# Reshaping a minibinder against a Paracoccaceae DUF5333 protein

The starting design is a 68-residue minibinder with four helices, set against a largely helical site on a DUF5333 domain-containing protein from a Paracoccaceae bacterium. All structures and binding outcomes here come from computational prediction, not measurement.

Target: MKFLIIMAVTCSVSISCASGKPLLIENDKIWSKLLEISVANKITEECESIDARKIKGLFALLAIKNEAAQLGYTEVEIKEFIGNKENQEKLENDTDIYLTDNGVDLNKGATFCKFGRLEINKESIIGSLLRTK

Starting design: DLIDELEKMEGEEFKKKFKKVIEKIGKETGNEKQAKEAIEVFEANGGEIKLPFSLSQLALLLSASAAQ

Co-folded model of the target and the binder:
Amino acid sequence: MKFLIIMAVTCSVSISCASGKPLLIENDKIWSKLLEISVANKITEECESIDARKIKGLFALLAIKNEAAQLGYTEVEIKEFIGNKENQEKLENDTDIYLTDNGVDLNKGATFCKFGRLEINKESIIGSLLRTK
Amino acid sequence: DLIDELEKMEGEEFKKKFKKVIEKIGKETGNEKQAKEAIEVFEANGGEIKLPFSLSQLALLLSASAAQ
């Protein structure tokens, strides 16, 4: 008995875009990439012996923008996501949580340096945005 | 090596060389679209790449893209 595969095609269309894309903040893949850049940035702010790779950081940020565009978000939607003050505050808070979860004491600059060097030696995504002076 | 050298540059030397080096590498690696986007952000920020990167830098890029 062949029941109508039309249902599957209709579901496909409904899932892909029409009924409200998930909010960008809910996309864990995009958010984790923003978080990695934010963590690298905080390390360079707190650790004088580590510099950011500013050009690699720029390309990483542009890659995130392009990923959101490929998912079907308009430039207006991406701009509103980026400009949202609550999203910026969440990213800052999540950055601090990430660092403390990895053994960084936010009041001790040396712990940022230790973590940054571990990430560089590990060749992690965070470490790829950093270099020792 | 060109990117590593550019990363170490500061001030007017960096501003002078950024566009040319990024265009060259974009052409050589087949990443011309990405190179163009990077240069657009750079120029929109007055010829600087400030760290920390902020979401405002990406917003400037989106404003420039919307004009196209």

The binder's I3, L6, F14 and F18, on helices 1 and 2, gather around target I55, while its E7 hydrogen-bonds to the target backbone from K54 to K56. Helix 3 crosses target L58, F59 and L62. The following loop brings binder L51 and F53 against target K54, and helix 4 reaches toward target I82 and Q88.

Each candidate changes the template, meaning the best design so far, and is compared with it. Changes always refer to binder residues.

## The loop and its neighbours

According to the structural model, E37->L, I49->L, L55->I and L62->F together decrease binding. No reliable complex emerges, so the new side chains cannot be examined. Leucine cannot reproduce E37's salt bridge to target K65 or its hydrogen bond to target N66, but any of the changes could be responsible. The starting design remains the template.

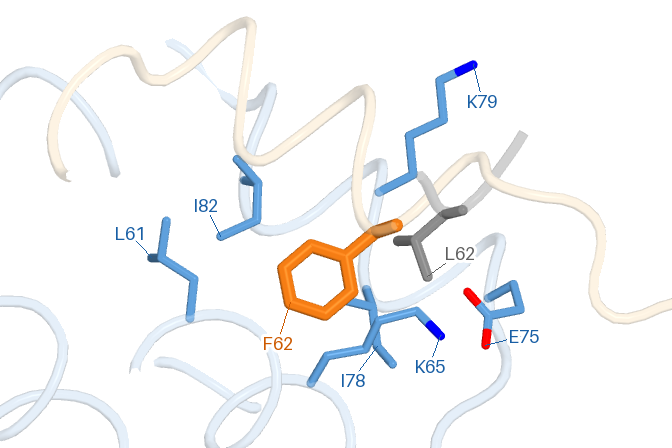
L62->F near target K65, I78 and K79, with the old side chain gray, the new one orange and target residues blue. Dashes in these pictures mark polar contacts in a single prediction; the text follows the consensus of the predictions, so the two can differ.

If L51->F and F53->S are engineered in, the target is predicted to find the binder a much tighter partner. Binder L51 reached only target A52 and K54. Phenylalanine keeps both and extends to target I37, A40, N41, R53, G57 and L129. Meanwhile serine gives up F53's contacts with target K54, G57, L58 and L61, and only grazes target N41. The loop seems to trade one aromatic anchor for a better placed one, though the changes are not separated. This becomes the template.

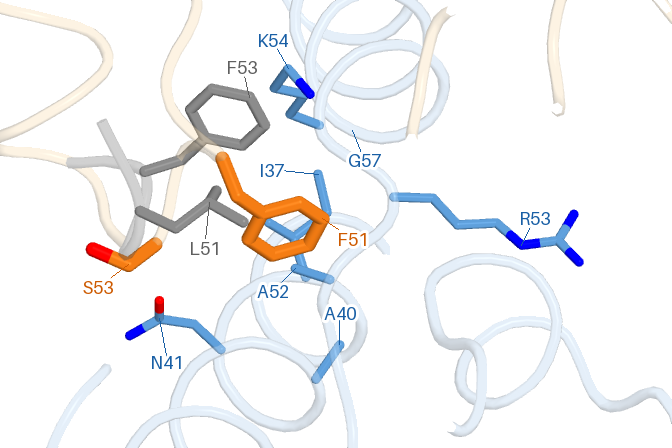
L51->F and F53->S beside target I37, N41, A52, K54 and G57.

Combining I3->L with F51->L renders the binder less potent in the prediction. Position 3 meets target I55 either way, but leucine at 51 loses target R53, K54 and L129. The smaller side chain probably underfills the pocket, and the template stands.

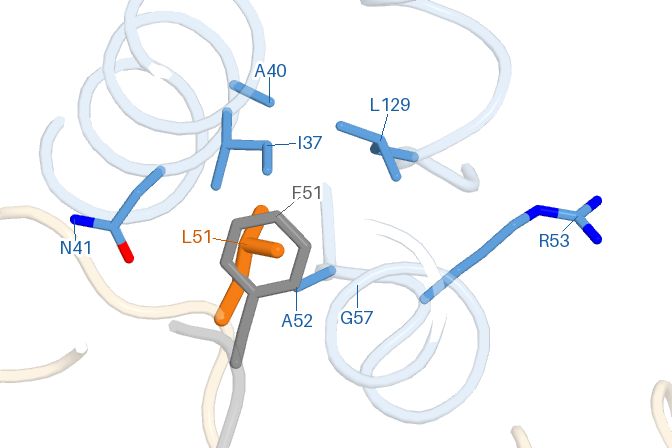
F51->L among target I37, A40, R53 and L129.

By the model's reckoning, the variant with E7->Y, M9->Q, F51->W and S54->I is a far weaker binder than the template, with no dependable placement. Tyrosine removes the carboxylate that binds the target backbone, and tryptophan may be too large for F51's pocket. Neither explanation is isolated, and the candidate is dropped.

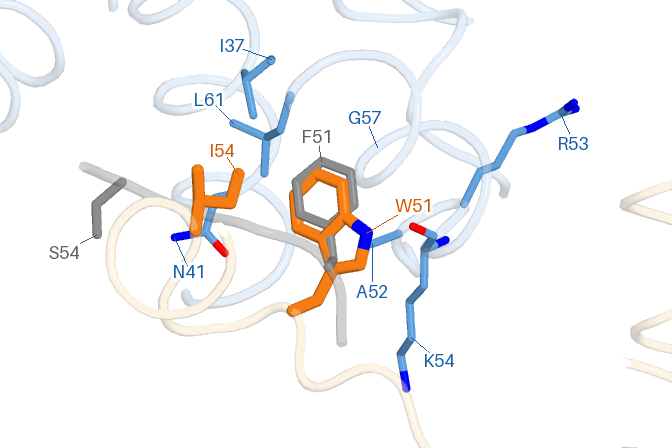
F51->W and S54->I near target I37, N41, K54 and L61.

Carrying K8->M, F51->M and S54->N, the binder is predicted to be severely impaired. Positions 8 and 54 make only marginal contact, whereas methionine at 51 loses target R53, K54 and G57. A flexible chain appears to be a poor substitute for a broad, rigid ring, so the template keeps F51.

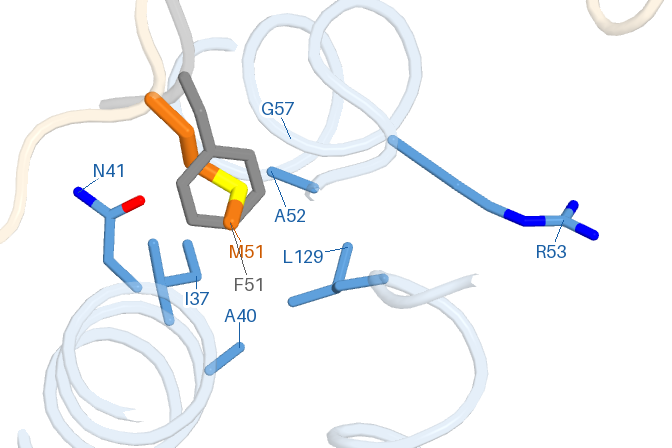
F51->M among target I37, N41, R53 and G57.

## The near end of helix 4

Swapping in F14->Y and L55->M is expected to leave a much weaker binder. F14 lay against target K54 and I55, but tyrosine only brushes I55, perhaps because its hydroxyl suits this greasy cluster poorly. Methionine at 55 exchanges target L34 for W31 and F81. Binder E7 gains a salt bridge to target R131 but loses a backbone hydrogen bond with target K54. Neither change is kept.

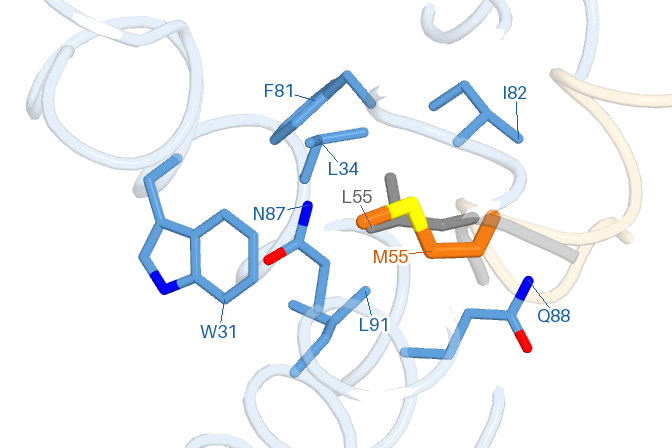
L55->M near target W31, L34, F81 and I82.

In the structural model, P52->R with L58->A sharply decreases binding. Alanine still touches target L61, and arginine adds a backbone hydrogen bond with target N41. However, binder F51 loses target A40, R53 and L129. Proline restricts the backbone, so removing it may unsettle the neighbouring ring. The template stays.

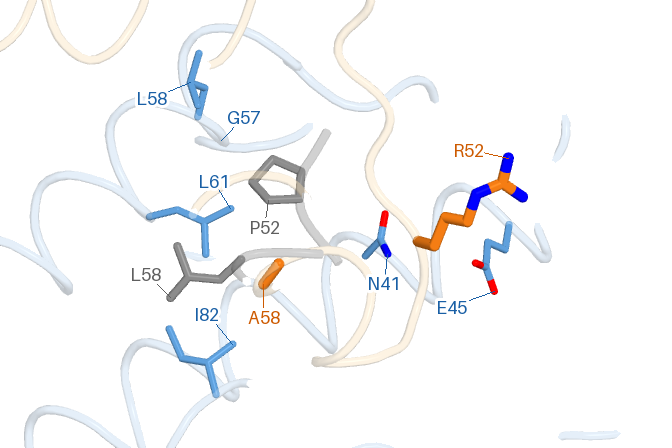
L58->A and P52->R near target N41, G57 and L61.

## Helix 1 and the target's R53 to K56 stretch

With E7->D, I22->V, S53->L and A59->G engineered in, the target should find a far looser partner, and the model cannot settle on a complex. Aspartate keeps E7's charge but shortens its reach. Valine and glycine trim side chains that met target F59 and I82, respectively. The causes cannot be untangled, and nothing carries forward.

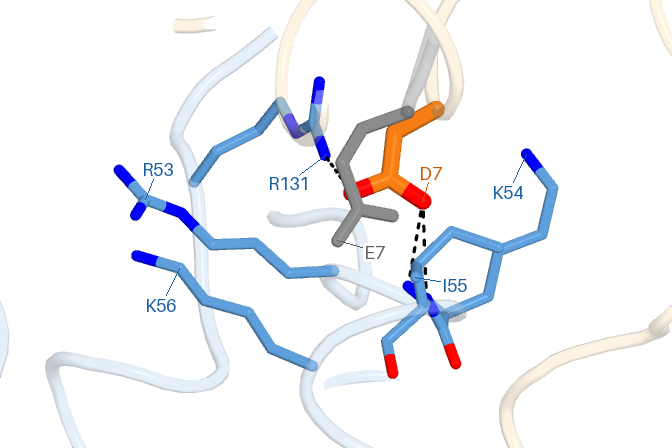
E7->D beside target R53, K54, I55 and K56.

The pair L6->Q and A35->V renders the binder far less potent by prediction, again without a trustworthy placement. Glutamine puts a polar group where L6 covered target I55, while valine adds bulk where A35 skimmed target F59. Either could disturb the fit, and both are discarded.

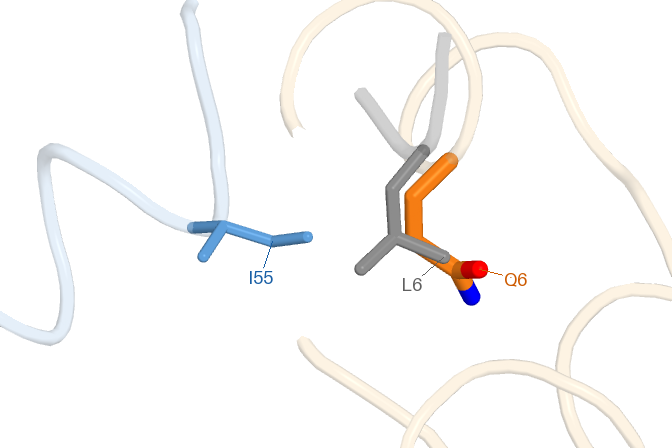
L6->Q beside target I55.

As the model reckons it, the E7->D, I22->V, F51->L and L62->S variant is much weaker than the template and has no convincing bound position. Every change shrinks a contacting side chain, including the one alongside target K65. The losses may add up, and the template is retained.

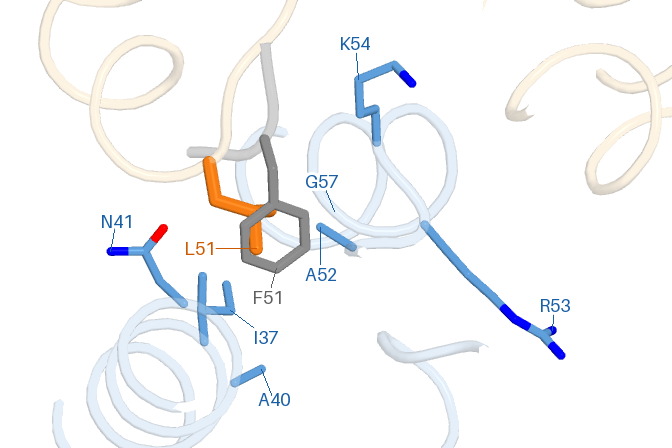
F51->L near target I37, A40, K54 and G57.

Carrying M9->A and L62->R, the binder is impaired in computed binding. Position 9 loses its backbone hydrogen bond with target K54. Arginine at 62 abandons target K65 and scarcely reaches target K79, plausibly because like charges repel. Binder L55 also slips from target L34 and I82. The candidate is set aside.

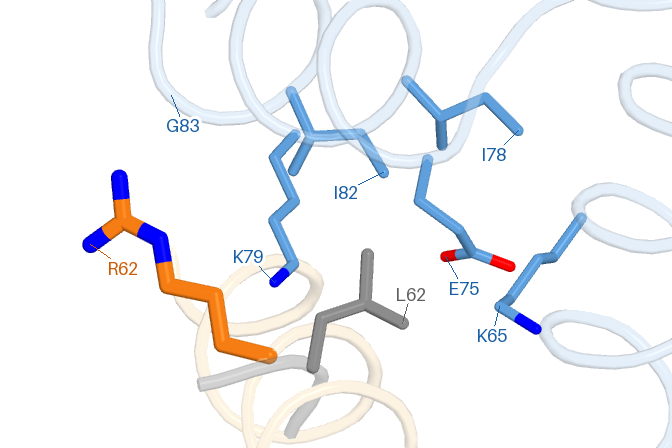
L62->R near target K65, I78 and K79.

Swapping in E7->N and I49->L leaves a far weaker binder in the model, which finds no reliable arrangement. Asparagine is shorter than glutamate and uncharged, so it may fail to hold the target backbone. Leucine also reshapes the side chain that met target K54 and L58. The template keeps both originals.

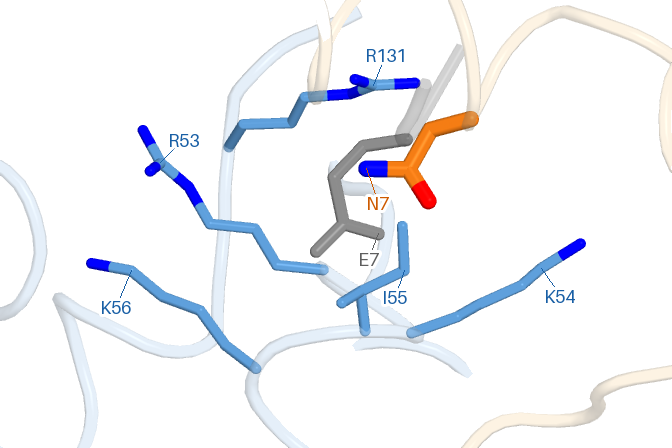
E7->N beside target K54, I55 and K56.

According to the model, E7->F with E37->F greatly decreases binding, and the placement is again uncertain. Phenylalanine's ring can replace neither E7's hydrogen bonds nor E37's polar links to target K65 and N66. These sites seem to need more than hydrophobic bulk, and both glutamates stay.

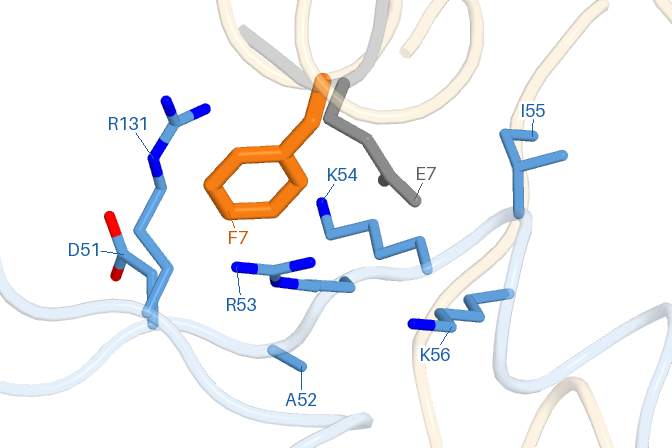
E7->F near target R53, K54, I55 and K56.

## Along the target's helices

If I3->L and L62->V are introduced, the target is expected to find a tighter partner. Leucine at 3 adds target K56 to its contact with I55, and valine at 62 adds target I78 to K65. Both offer a modest reshaping of nonpolar surface, and either may supply the gain. This is the new template. Its acceptance of L3 also suggests that F51->L caused the earlier loss when those two were paired.

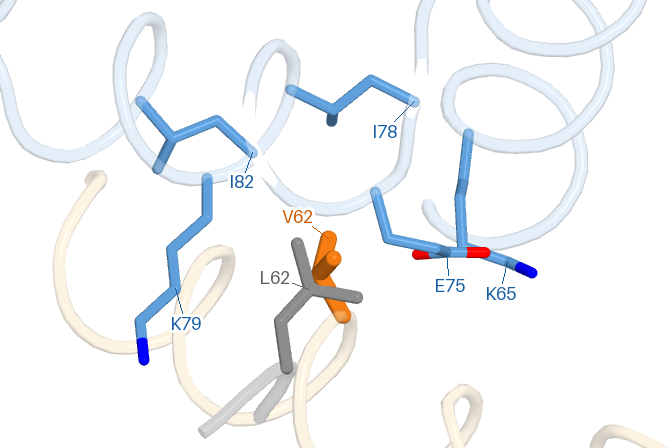
L62->V beside target K65 and I78.

Q34->M with S65->A renders the binder neither more nor less potent, as far as the prediction can tell. Methionine extends Q34's contact with target F59 to target L62 and A63, but alanine loses the serine's hydrogen bond to target K65. A gain and a loss may cancel. The template is unchanged.

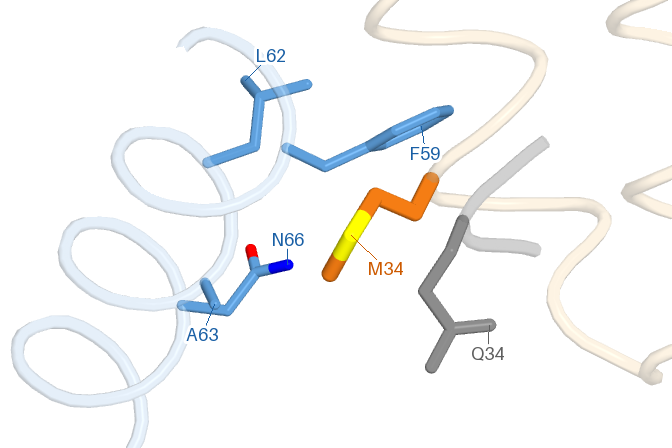
Q34->M beside target F59, L62 and A63.

By the model's reckoning, the E7->D and F51->L variant is a far weaker binder than the template, with no credible complex. F51->L still allowed a placement when paired with I3->L, so suspicion falls on aspartate being too short to reach the target backbone. The candidate is dropped.

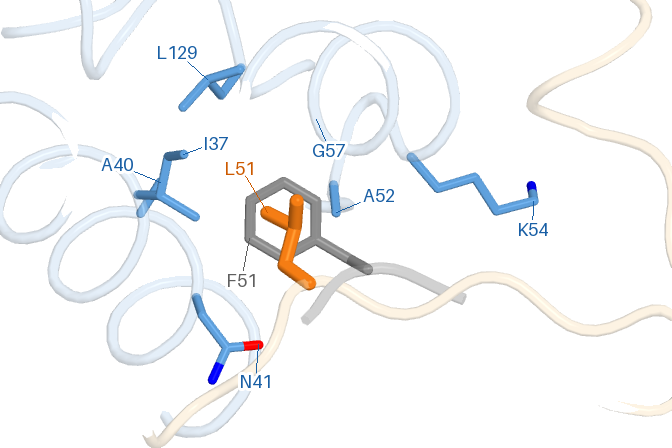
F51->L near target I37, A52, K54 and L129.

Carrying Q34->M, L58->A and A66->L, the binder is improved in predicted binding. Methionine again spans target F59, L62 and A63. Where A66 met target E75, leucine reaches target I78 and the long side chains of K65 and K79, apparently taking over contacts that binder V62 loses. Alanine at 58 keeps target L61 but loses I82. All three enter the template, with no individual credit possible. Since L58->A is tolerated here, P52->R looks the likelier cause of their earlier joint loss.

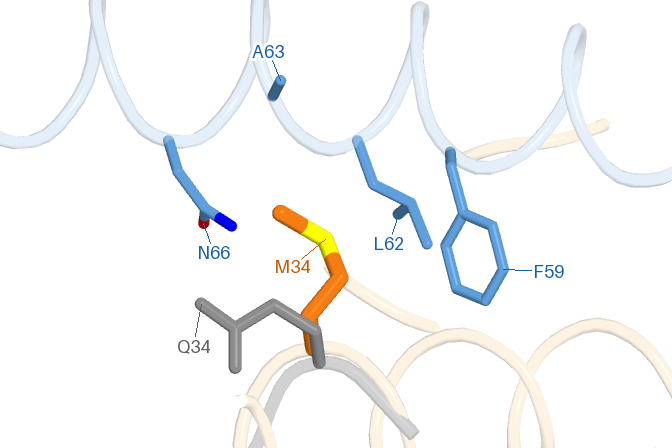
Q34->M against target F59, L62 and A63.

Swapping in S56->A and L61->I should leave a binder about as good as the template. Position 56 is only faintly engaged with the target before and after, and position 61 shifts from target L58 to target L61, one nonpolar contact for another. Small gains and losses elsewhere seem to balance, and the template stays.

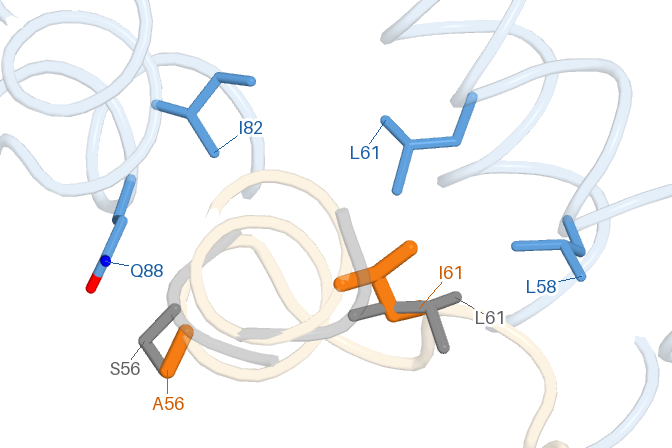
L61->I and S56->A near target L58, L61 and Q88.

According to the structural model, E40->K, S56->T, A59->K and S63->D together increase binding. Threonine turns a glancing contact into a hydrogen bond with target Q88. Lysine at 59 extends alanine's contact with target I82 to K79 and G83. Aspartate forms a salt bridge with target K79, where serine had no lasting contact. Position 40 stays out of the interface. The gain probably arises along helix 4, although no change is tested alone, and all four are kept.

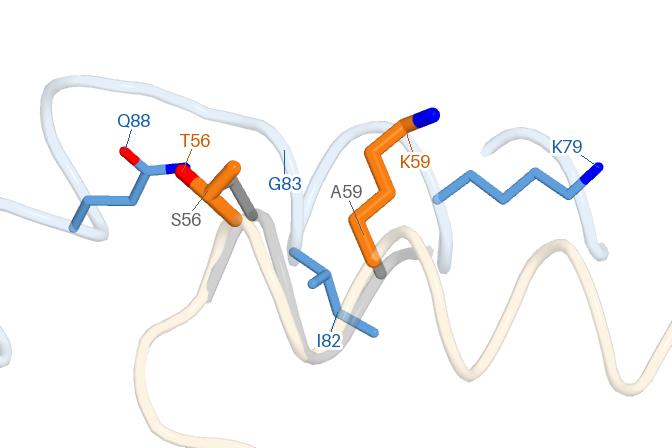
A59->K and S56->T beside target K79, I82, G83 and Q88.

## The whole interface

This last template is the best design overall, with a confidently modelled interface and predicted binding far better than the start. It carries I3->L, Q34->M, E40->K, L51->F, F53->S, S56->T, L58->A, A59->K, L62->V, S63->D and A66->L.

Final design: DLLDELEKMEGEEFKKKFKKVIEKIGKETGNEKMAKEAIKVFEANGGEIKFPSSLTQAKLLVDASLAQ

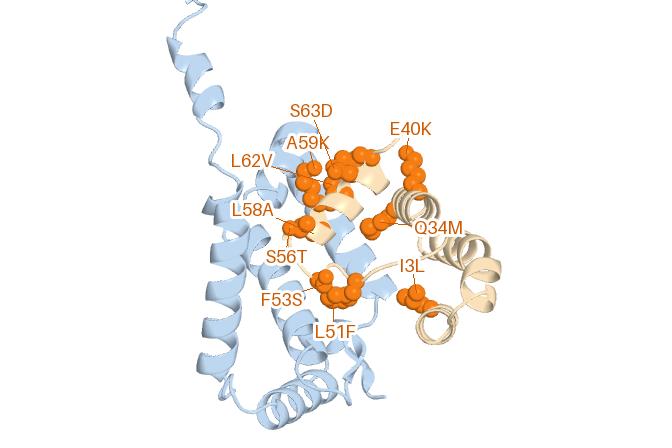
The final complex, with the target pale blue, the binder pale orange and side chains that differ from the start as orange spheres.

The predictions favor phenylalanine at binder position 51, in the pocket lined by target I37, N41 and A52 to G57, followed by proline and a small serine. They also favor glutamate at binder position 7, hydrogen-bonding to the target backbone from K54 to K56, with binder L3, L6, F14 and F18 enclosing target I55. On helix 3, methionine at 34 covers the target's nonpolar F59 patch, and glutamate at 37 complements target K65 and N66.

Along helix 4, the favored pattern is aliphatic side chains at binder positions 55, 62 and 66, a hydrogen-bonding threonine at 56 facing target Q88, a long lysine at 59 across target I82, and an acid at 63 facing target K79.

Because changes always come in groups, the cautions are inferences. The predictions argue against replacing the binder's E7, even with aspartate, or its F51 with leucine, methionine or tryptophan. They also discourage removing binder P52, adding polar groups to the cluster around target I55, and placing a positive charge at binder position 62 between the target's lysines.